The starting design is a 94-residue minibinder that sits along the edge of a β-sheet in an acyl-CoA thioesterase from Ruficoccus. Its structures and all the binding effects below, however plausible, are computed rather than measured.

Target: MAEPFIYRRRVDFAETDMAGIAHFSNYFRWMEAAESALLREIGVELTASDGTTDYGWPRVRASCSYHEPLRYGDELEIQLFVKAIKLKAVEYVAKCYTGTGEQRRHVATGKMTTVYVCKPTAGGPMRSLALPPAILEKLSPLAEEVLA

Starting binder: GDELEEEFDRKLENGDYASIDFLLREPDSSVSAPPGQEVTIYAPMLPPEDGDEDEKVPTTVIRVRGDDDELAERIKEFLYNLFRELGFDVVFVQ

Folding the sequences together gives this model.
Amino acid sequence: MAEPFIYRRRVDFAETDMAGIAHFSNYFRWMEAAESALLREIGVELTASDGTTDYGWPRVRASCSYHEPLRYGDELEIQLFVKAIKLKAVEYVAKCYTGTGEQRRHVATGKMTTVYVCKPTAGGPMRSLALPPAILEKLSPLAEEVLA
Amino acid sequence: GDELEEEFDRKLENGDYASIDFLLREPDSSVSAPPGQEVTIYAPMLPPEDGDEDEKVPTTVIRVRGDDDELAERIKEFLYNLFRELGFDVVFVQ
Repeated sequence: MAEPFIYRRRVDFAETDMAGIAHFSNYFRWMEAAESALLREIGVELTASDGTTDYGWPRVRASCSYHEPLRYGDELEIQLFVKAIKLKAVEYVAKCYTGTGEQRRHVATGKMTTVYVCKPTAGGPMRSLALPPAILEKLSPLAEEVLA
Repeated sequence: GDELEEEFDRKLENGDYASIDFLLREPDSSVSAPPGQEVTIYAPMLPPEDGDEDEKVPTTVIRVRGDDDELAERIKEFLYNLFRELGFDVVFVQ
């Protein structure tokens, strides 16, 4: 099985309520950040342009199951798995943890689907594309399943 | 299986979508992360390009599941207000 990409950060004060507990919506932003970091690590641009056509990875489905609270100052570890590569899309699973050793807790599990797209730089409709070979080559070693 | 997921998977190959990335940039939530809940958000579906050109409001489909009905309703209220301010209709599903 491919190993996950590891993304780490600390829960900031602004991300929490008066009791110091993280808001539910932050988990989506944290998972987006983890995906961005993974793509940068393997050399896949989150957005690109050739001057005529713009390319991107819009997120079209996202979910999060919450297991335990995260609090201000907790260190968050996201283990980001490339679950499946489809013809035009990538599916991720994010397993979120805090703490170490006996204090380690699985706080959330997220899922995201992104689609490879293009649109004219001058303006126009967005449309999905099959993953080009160069991108497929970089992502496939990380994936649990390649369905293209 | 899950009919919603199957329908979405079929449309993934053929549909144009509004991205939900920008929808996750609103950091201020009054709802704490709720143990025992699951939130799933699907990008608004757009009509086919060669279909009826009538104005249609893109619709976001949202599923909130969990043990705490009061908390689930607060999550739904937050997401409803967020997507309505962005100009989307919202449908909540089981």

The binder's first strand, G36 to Y42, and the adjoining A43 pair through backbone hydrogen bonds with the target strand running from V60 to Y66. On the first helix, F8 lies against target V60 and R61, while E5 and D9 form salt bridges with R61. Binder V31, A33, I75, F78 and L79 gather around target F24.

Does G36Y/E49I weaken the predicted interaction? Yes, severely, and the variant has no reliable modelled placement. G36 was hydrogen-bonded to the backbone of target Y66, and E49 rested against target P125. Glycine permits backbone shapes that tyrosine resists, so the strand pairing may be disturbed, though either edit could be responsible.

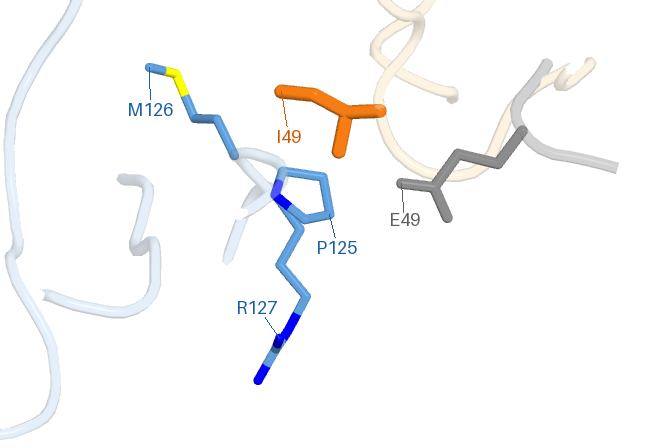
E49I, with the variant laid onto the earlier pose near target P125, M126 and R127; the old side chain is gray, the new one orange and the target's residues blue. Here and below, any dashes link polar atoms that lie close in one sampled model; only those that persist from model to model count as bonds in the text.

Is it true that L24Y/V39T is predicted to bind less tightly than the running best? No, binding is roughly equal. L24 touched target F28, R29 and E32, whereas the tyrosine finds no lasting partner. Threonine, shaped much like valine, keeps the contact with target F28 and the backbone bond to C64, which may be why it is tolerated.

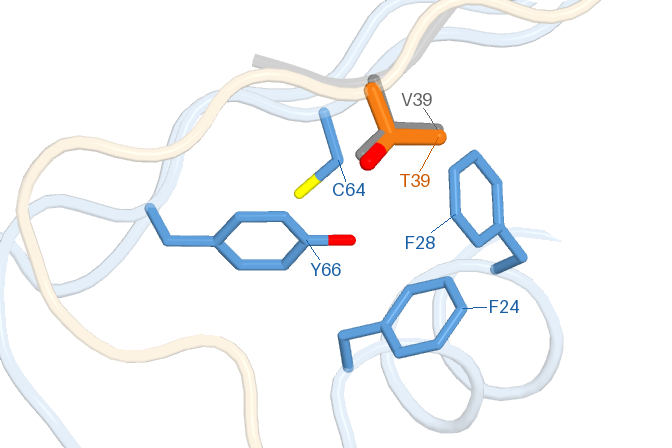
V39T beside target F24, F28, C64 and Y66.

Would you expect E5S/E26K to make a better or a worse binder? Neither; the prediction stays comparable. Serine gives up the salt bridge to target R61, and binder D9 loses its own too, while the new lysine only grazes target R29. Those salt bridges appear dispensable, perhaps because water competes for charged groups.

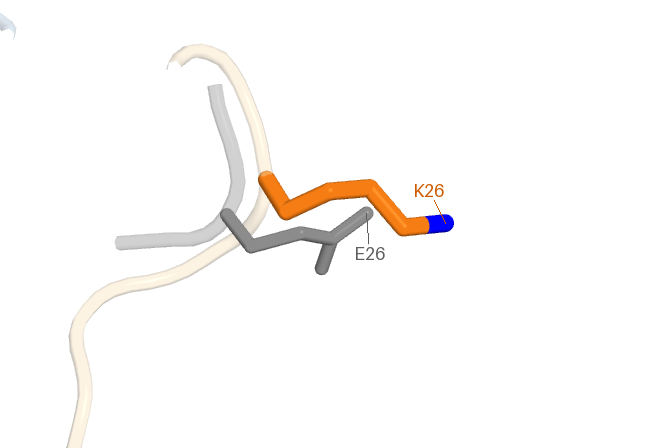
E26K, with no target residue near enough to draw.

Can you adopt I20K/L24R without losing predicted binding? Yes, it should hold steady. I20 lay along target R59, V60 and R61, with a backbone bond to R59, and lysine keeps none of this. However, R24 replaces leucine's packing with a salt bridge to target E32, and binder Y17, S19 and F22 gain contacts, so gains may offset losses.

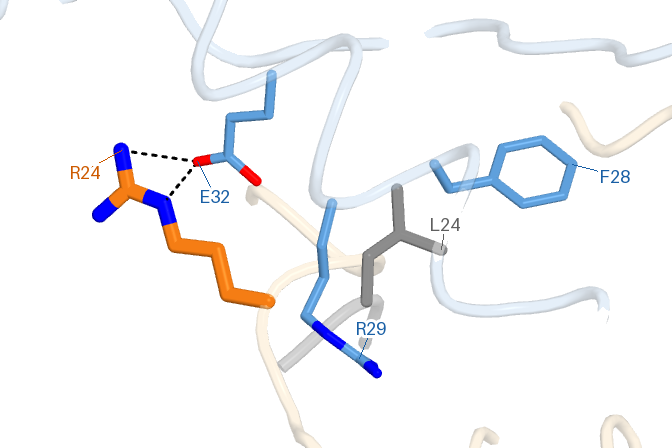
L24R beside target F28, R29 and E32.

How would you characterise the effect of V39A/I41M? Unfavourable: predicted binding suffers. Both positions keep their backbone bonds, to target C64 and A62, but alanine no longer reaches target F28. Methionine now touches that ring, though a flexible chain may be a poor substitute for the branched residues, which suit strands well.

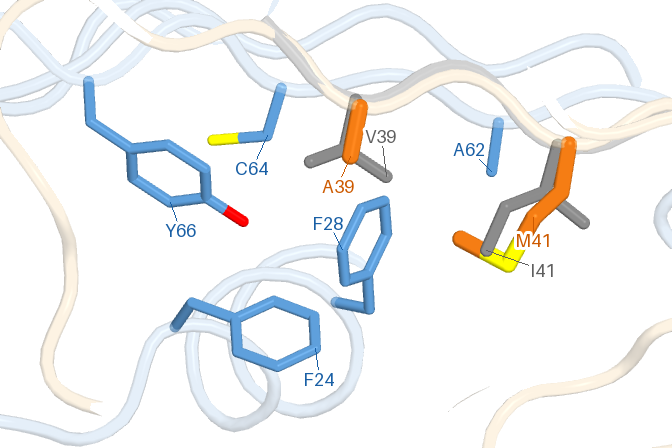
V39A and I41M among target F24, F28, A62, C64 and Y66.

Relative to the running best, is D69P/Y80E a tighter or a looser binder? Neither; predicted affinity matches. Both positions lack a lasting target contact before and after, consistent with the small effect. The starting design remains the running best.

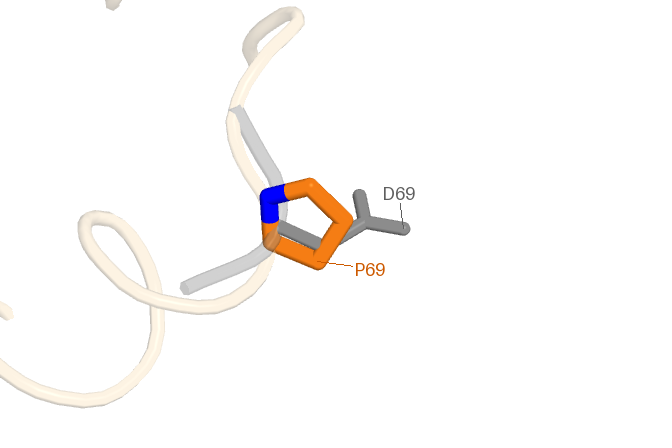
D69P, with no target residue close enough to show.

Does Q37F/F78Y weaken the modelled interaction? No, it tightens, and both edits are carried forward. Y78 keeps phenylalanine's contact with target F24 and adds S25, a polar neighbour that may suit its hydroxyl. Position 37 makes the same backbone bond to target Y66 as before, so the contacts reveal no benefit there, and neither edit can take the credit alone.

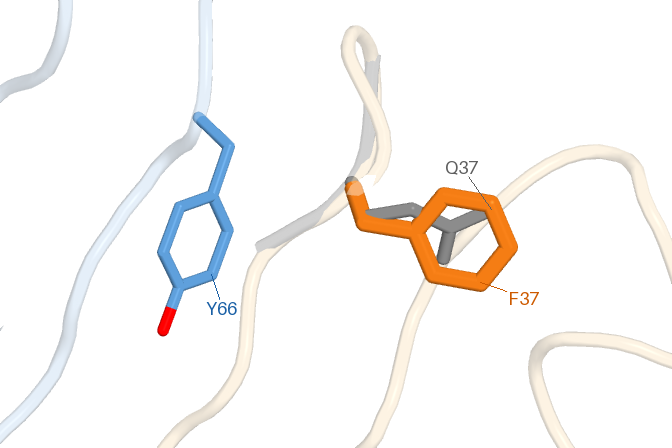
Q37F beside target Y66.

Is it true that Y17F/V39I binds less tightly in the prediction? No, the two are about level. F17 keeps target V60 and adds V115, while I39 adds target F24 to valine's contacts with F28 and Y66. Both edits suit these nonpolar surroundings, yet touching more residues brings no clear gain.

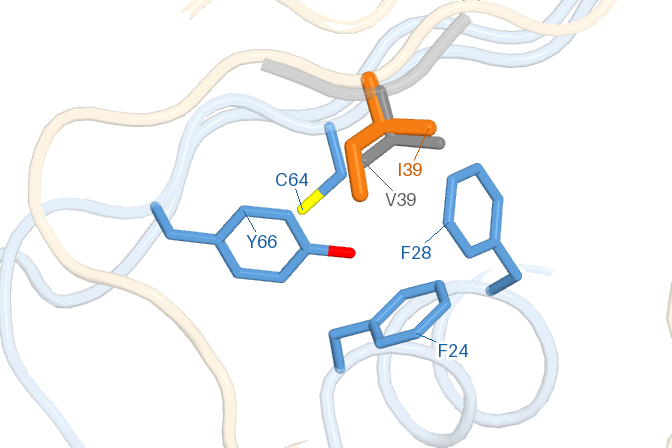
V39I among target F24, F28, C64 and Y66.

Does E5D/S30P turn this into a better or a worse binder? Neither; it is expected to stay comparable. The shorter aspartate still forms the salt bridge with target R61. Serine only brushed target H23, whereas proline rests against both H23 and D17, so the loop seems to accept a rigid residue without profiting from it.

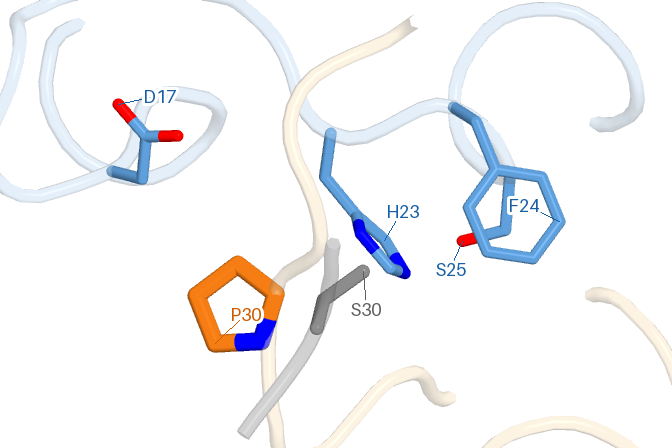
S30P near target D17, H23, F24 and S25.

Can you take on R65E/F83Y without worrying about binding? No, predicted binding drops. Neither position holds a target contact in either form, and the only loss is between binder F22 and target F28. The contacts explain little here; an effect on the binder's own fold or charge is possible.

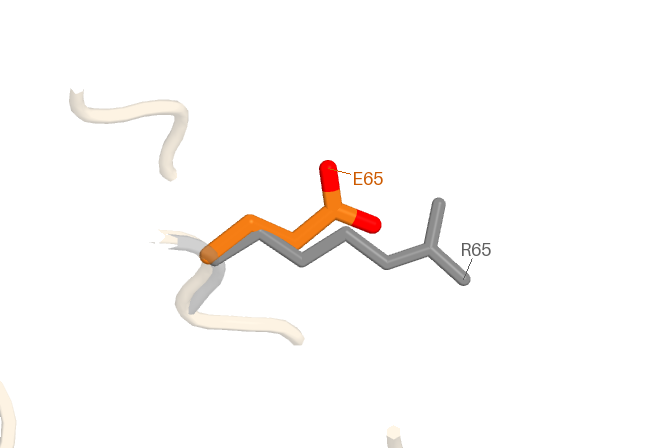
R65E, with no target residue within drawing range.

What effect does Y17H/F37Q have? An unfavourable one: modelled binding suffers. Histidine keeps target V60 and reaches V115, but is rather polar for two valines. Restoring glutamine at 37 preserves the backbone bond to target Y66, although it may undo part of the earlier gain.

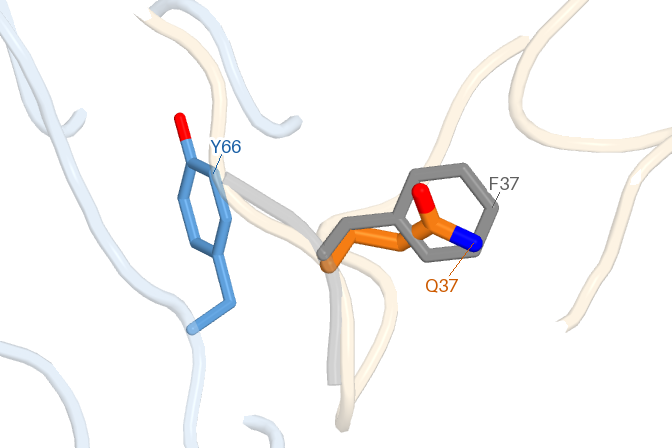
F37Q next to target Y66.

Compared with the running best, is F8D/E38W tighter or looser? Far looser in the prediction, with no trustworthy bound arrangement. F8 covered target V60 and R61, and E38 hydrogen-bonded to target S65. A charge in place of the nonpolar ring could be costly, as could a bulky tryptophan in place of the polar contact, but their effects cannot be separated.

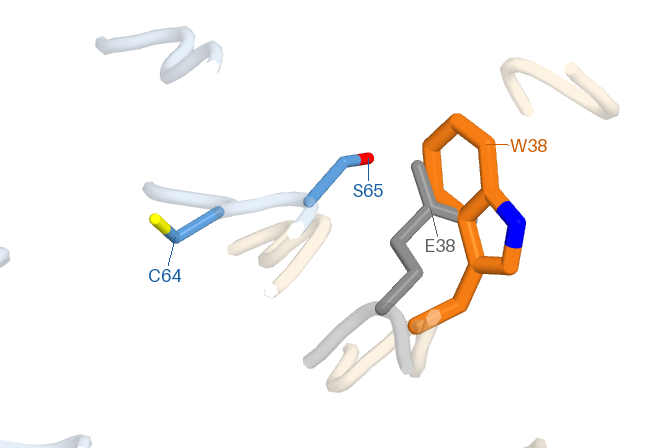
E38W, with the variant laid onto the earlier pose beside target C64 and S65.

Does L24N/S30P weaken the computed interaction? No, it is essentially unaffected. In this running best, L24 touches only target R29, so asparagine may give up little by losing contact. Proline settles against target H23, and binder E26 gains a salt bridge to R29.

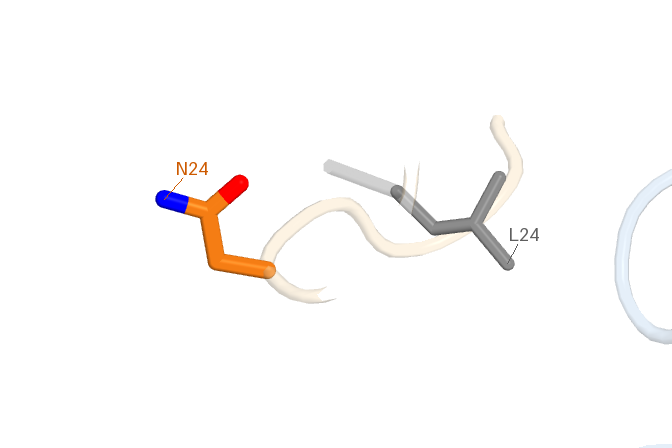
L24N, with the old binder laid onto the new pose and no target residue near enough to draw.

Is it true that F37Q/N81D is expected to bind less tightly? Yes, it is. Position 81 has no persistent target contact as either residue, and position 37 keeps its backbone bond to target Y66. The contacts offer no explanation, but both variants that restore glutamine fare worse, which casts suspicion on it without isolating it.

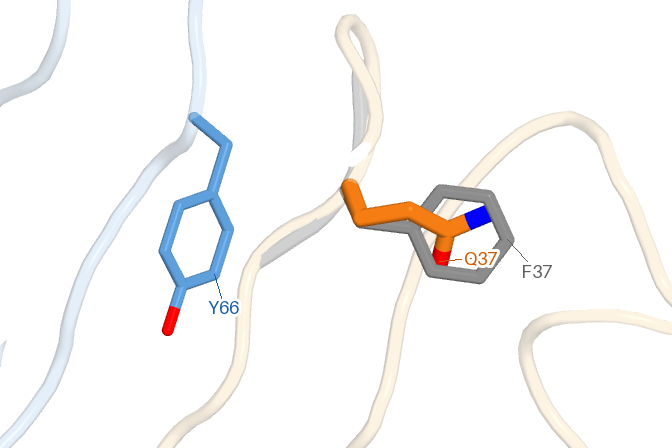
F37Q alongside target Y66.

Would you judge D9N/F37R a better or a worse binder? A better one in the prediction, and it becomes the running best. D9 paired with target R61 but also sat near the negative E91; neutral asparagine drops both the salt bridge and the repulsion, only skimming target K86 and E91. R37 keeps the backbone bond to target Y66, so this position needs no aromatic ring. Binder D21 also escapes its unfavourable approach to target E32. Relief of repulsion may contribute, though neither edit is tested alone.

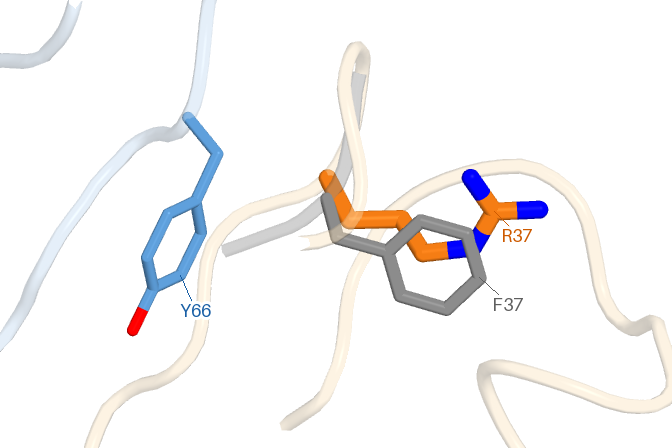
F37R beside target Y66.

Can you add D21S/S30P without losing binding? No, binding is predicted to fall. D21 lay against target P58 and R59 and hydrogen-bonded to the R59 backbone; serine trades all this for a hydrogen bond to target E32. Binder I20, L23 and L24 also lose contacts, while proline touches target D17 and H23. The loss of the aspartate may unseat the second helix, though proline could share the blame.

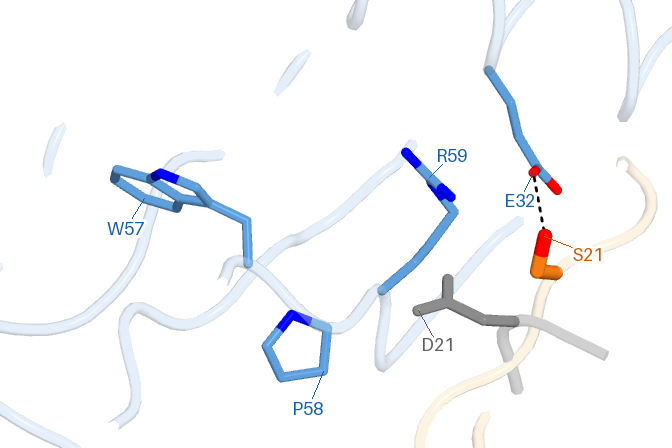
D21S near target E32, W57, P58 and R59.

How would you characterise L24N/S30P on the current running best? Unfavourable: predicted binding suffers, although this pair was neutral earlier. L24 now lies against target F28, R29, E32 and R59, with a backbone bond to R29, and asparagine loses them all. Proline again touches target H23. Leucine seems to have more to lose here than whenever it was replaced before, so an edit's effect can depend on the design that receives it.

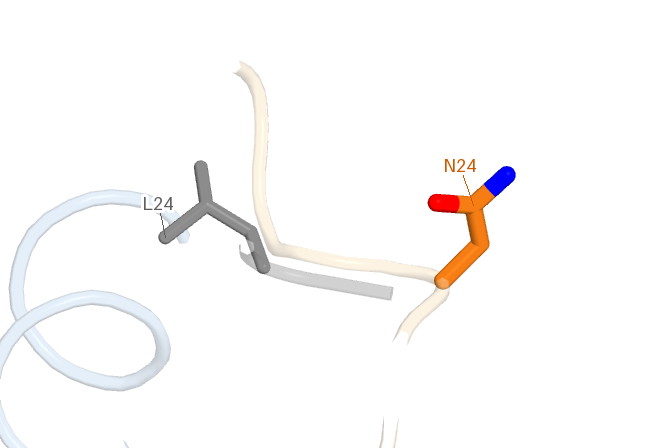
L24N, with the old binder placed on the new pose and no target residue close enough to show.

The best design overall carries D9N/Q37R/F78Y relative to the start. It is predicted to bind far better than the starting design, and its interface is modelled with confidence.

Final binder: GDELEEEFNRKLENGDYASIDFLLREPDSSVSAPPGREVTIYAPMLPPEDGDEDEKVPTTVIRVRGDDDELAERIKEYLYNLFRELGFDVVFVQ

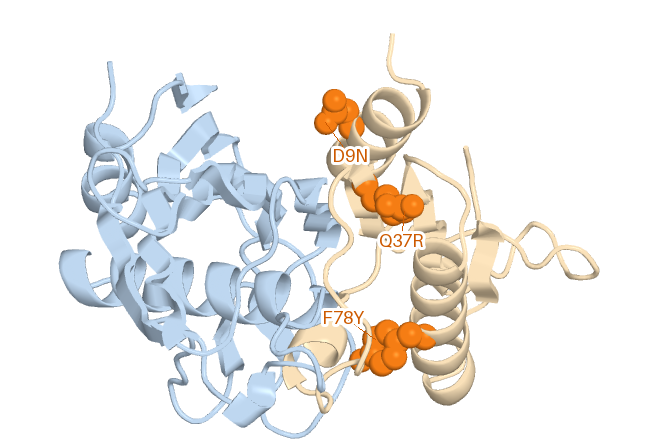
The final complex, with the target pale blue, the binder pale orange and the side chains that differ from the start as orange spheres.

The predictions favor a binder strand that pairs with target A62, C64 and Y66. Keep glycine at binder position 36, a polar partner for target S65 at 38, and branched side chains at 39 and 41, with valine, threonine or isoleucine at 39 reaching target F28. At 37, the better designs carry phenylalanine or, in the best, arginine, rather than glutamine.

Around that strand, they favor nonpolar cover: binder F8 and Y17 over target V60, and V31, A33, I75, Y78 and L79 around target F24. In the final arrangement, keep binder D21 against target P58 and R59, and L24 against F28 and R29. Salt bridges to target R61 appear optional, and a neutral residue at binder position 9 may suit the nearby target E91 better than an acid.

Be wary of bulk at binder positions 36 and 38, charge at 8 and alanine at 39, and do not assume that edits away from the interface are free. Each warning comes from paired edits, so it marks a likely risk rather than a proven cause.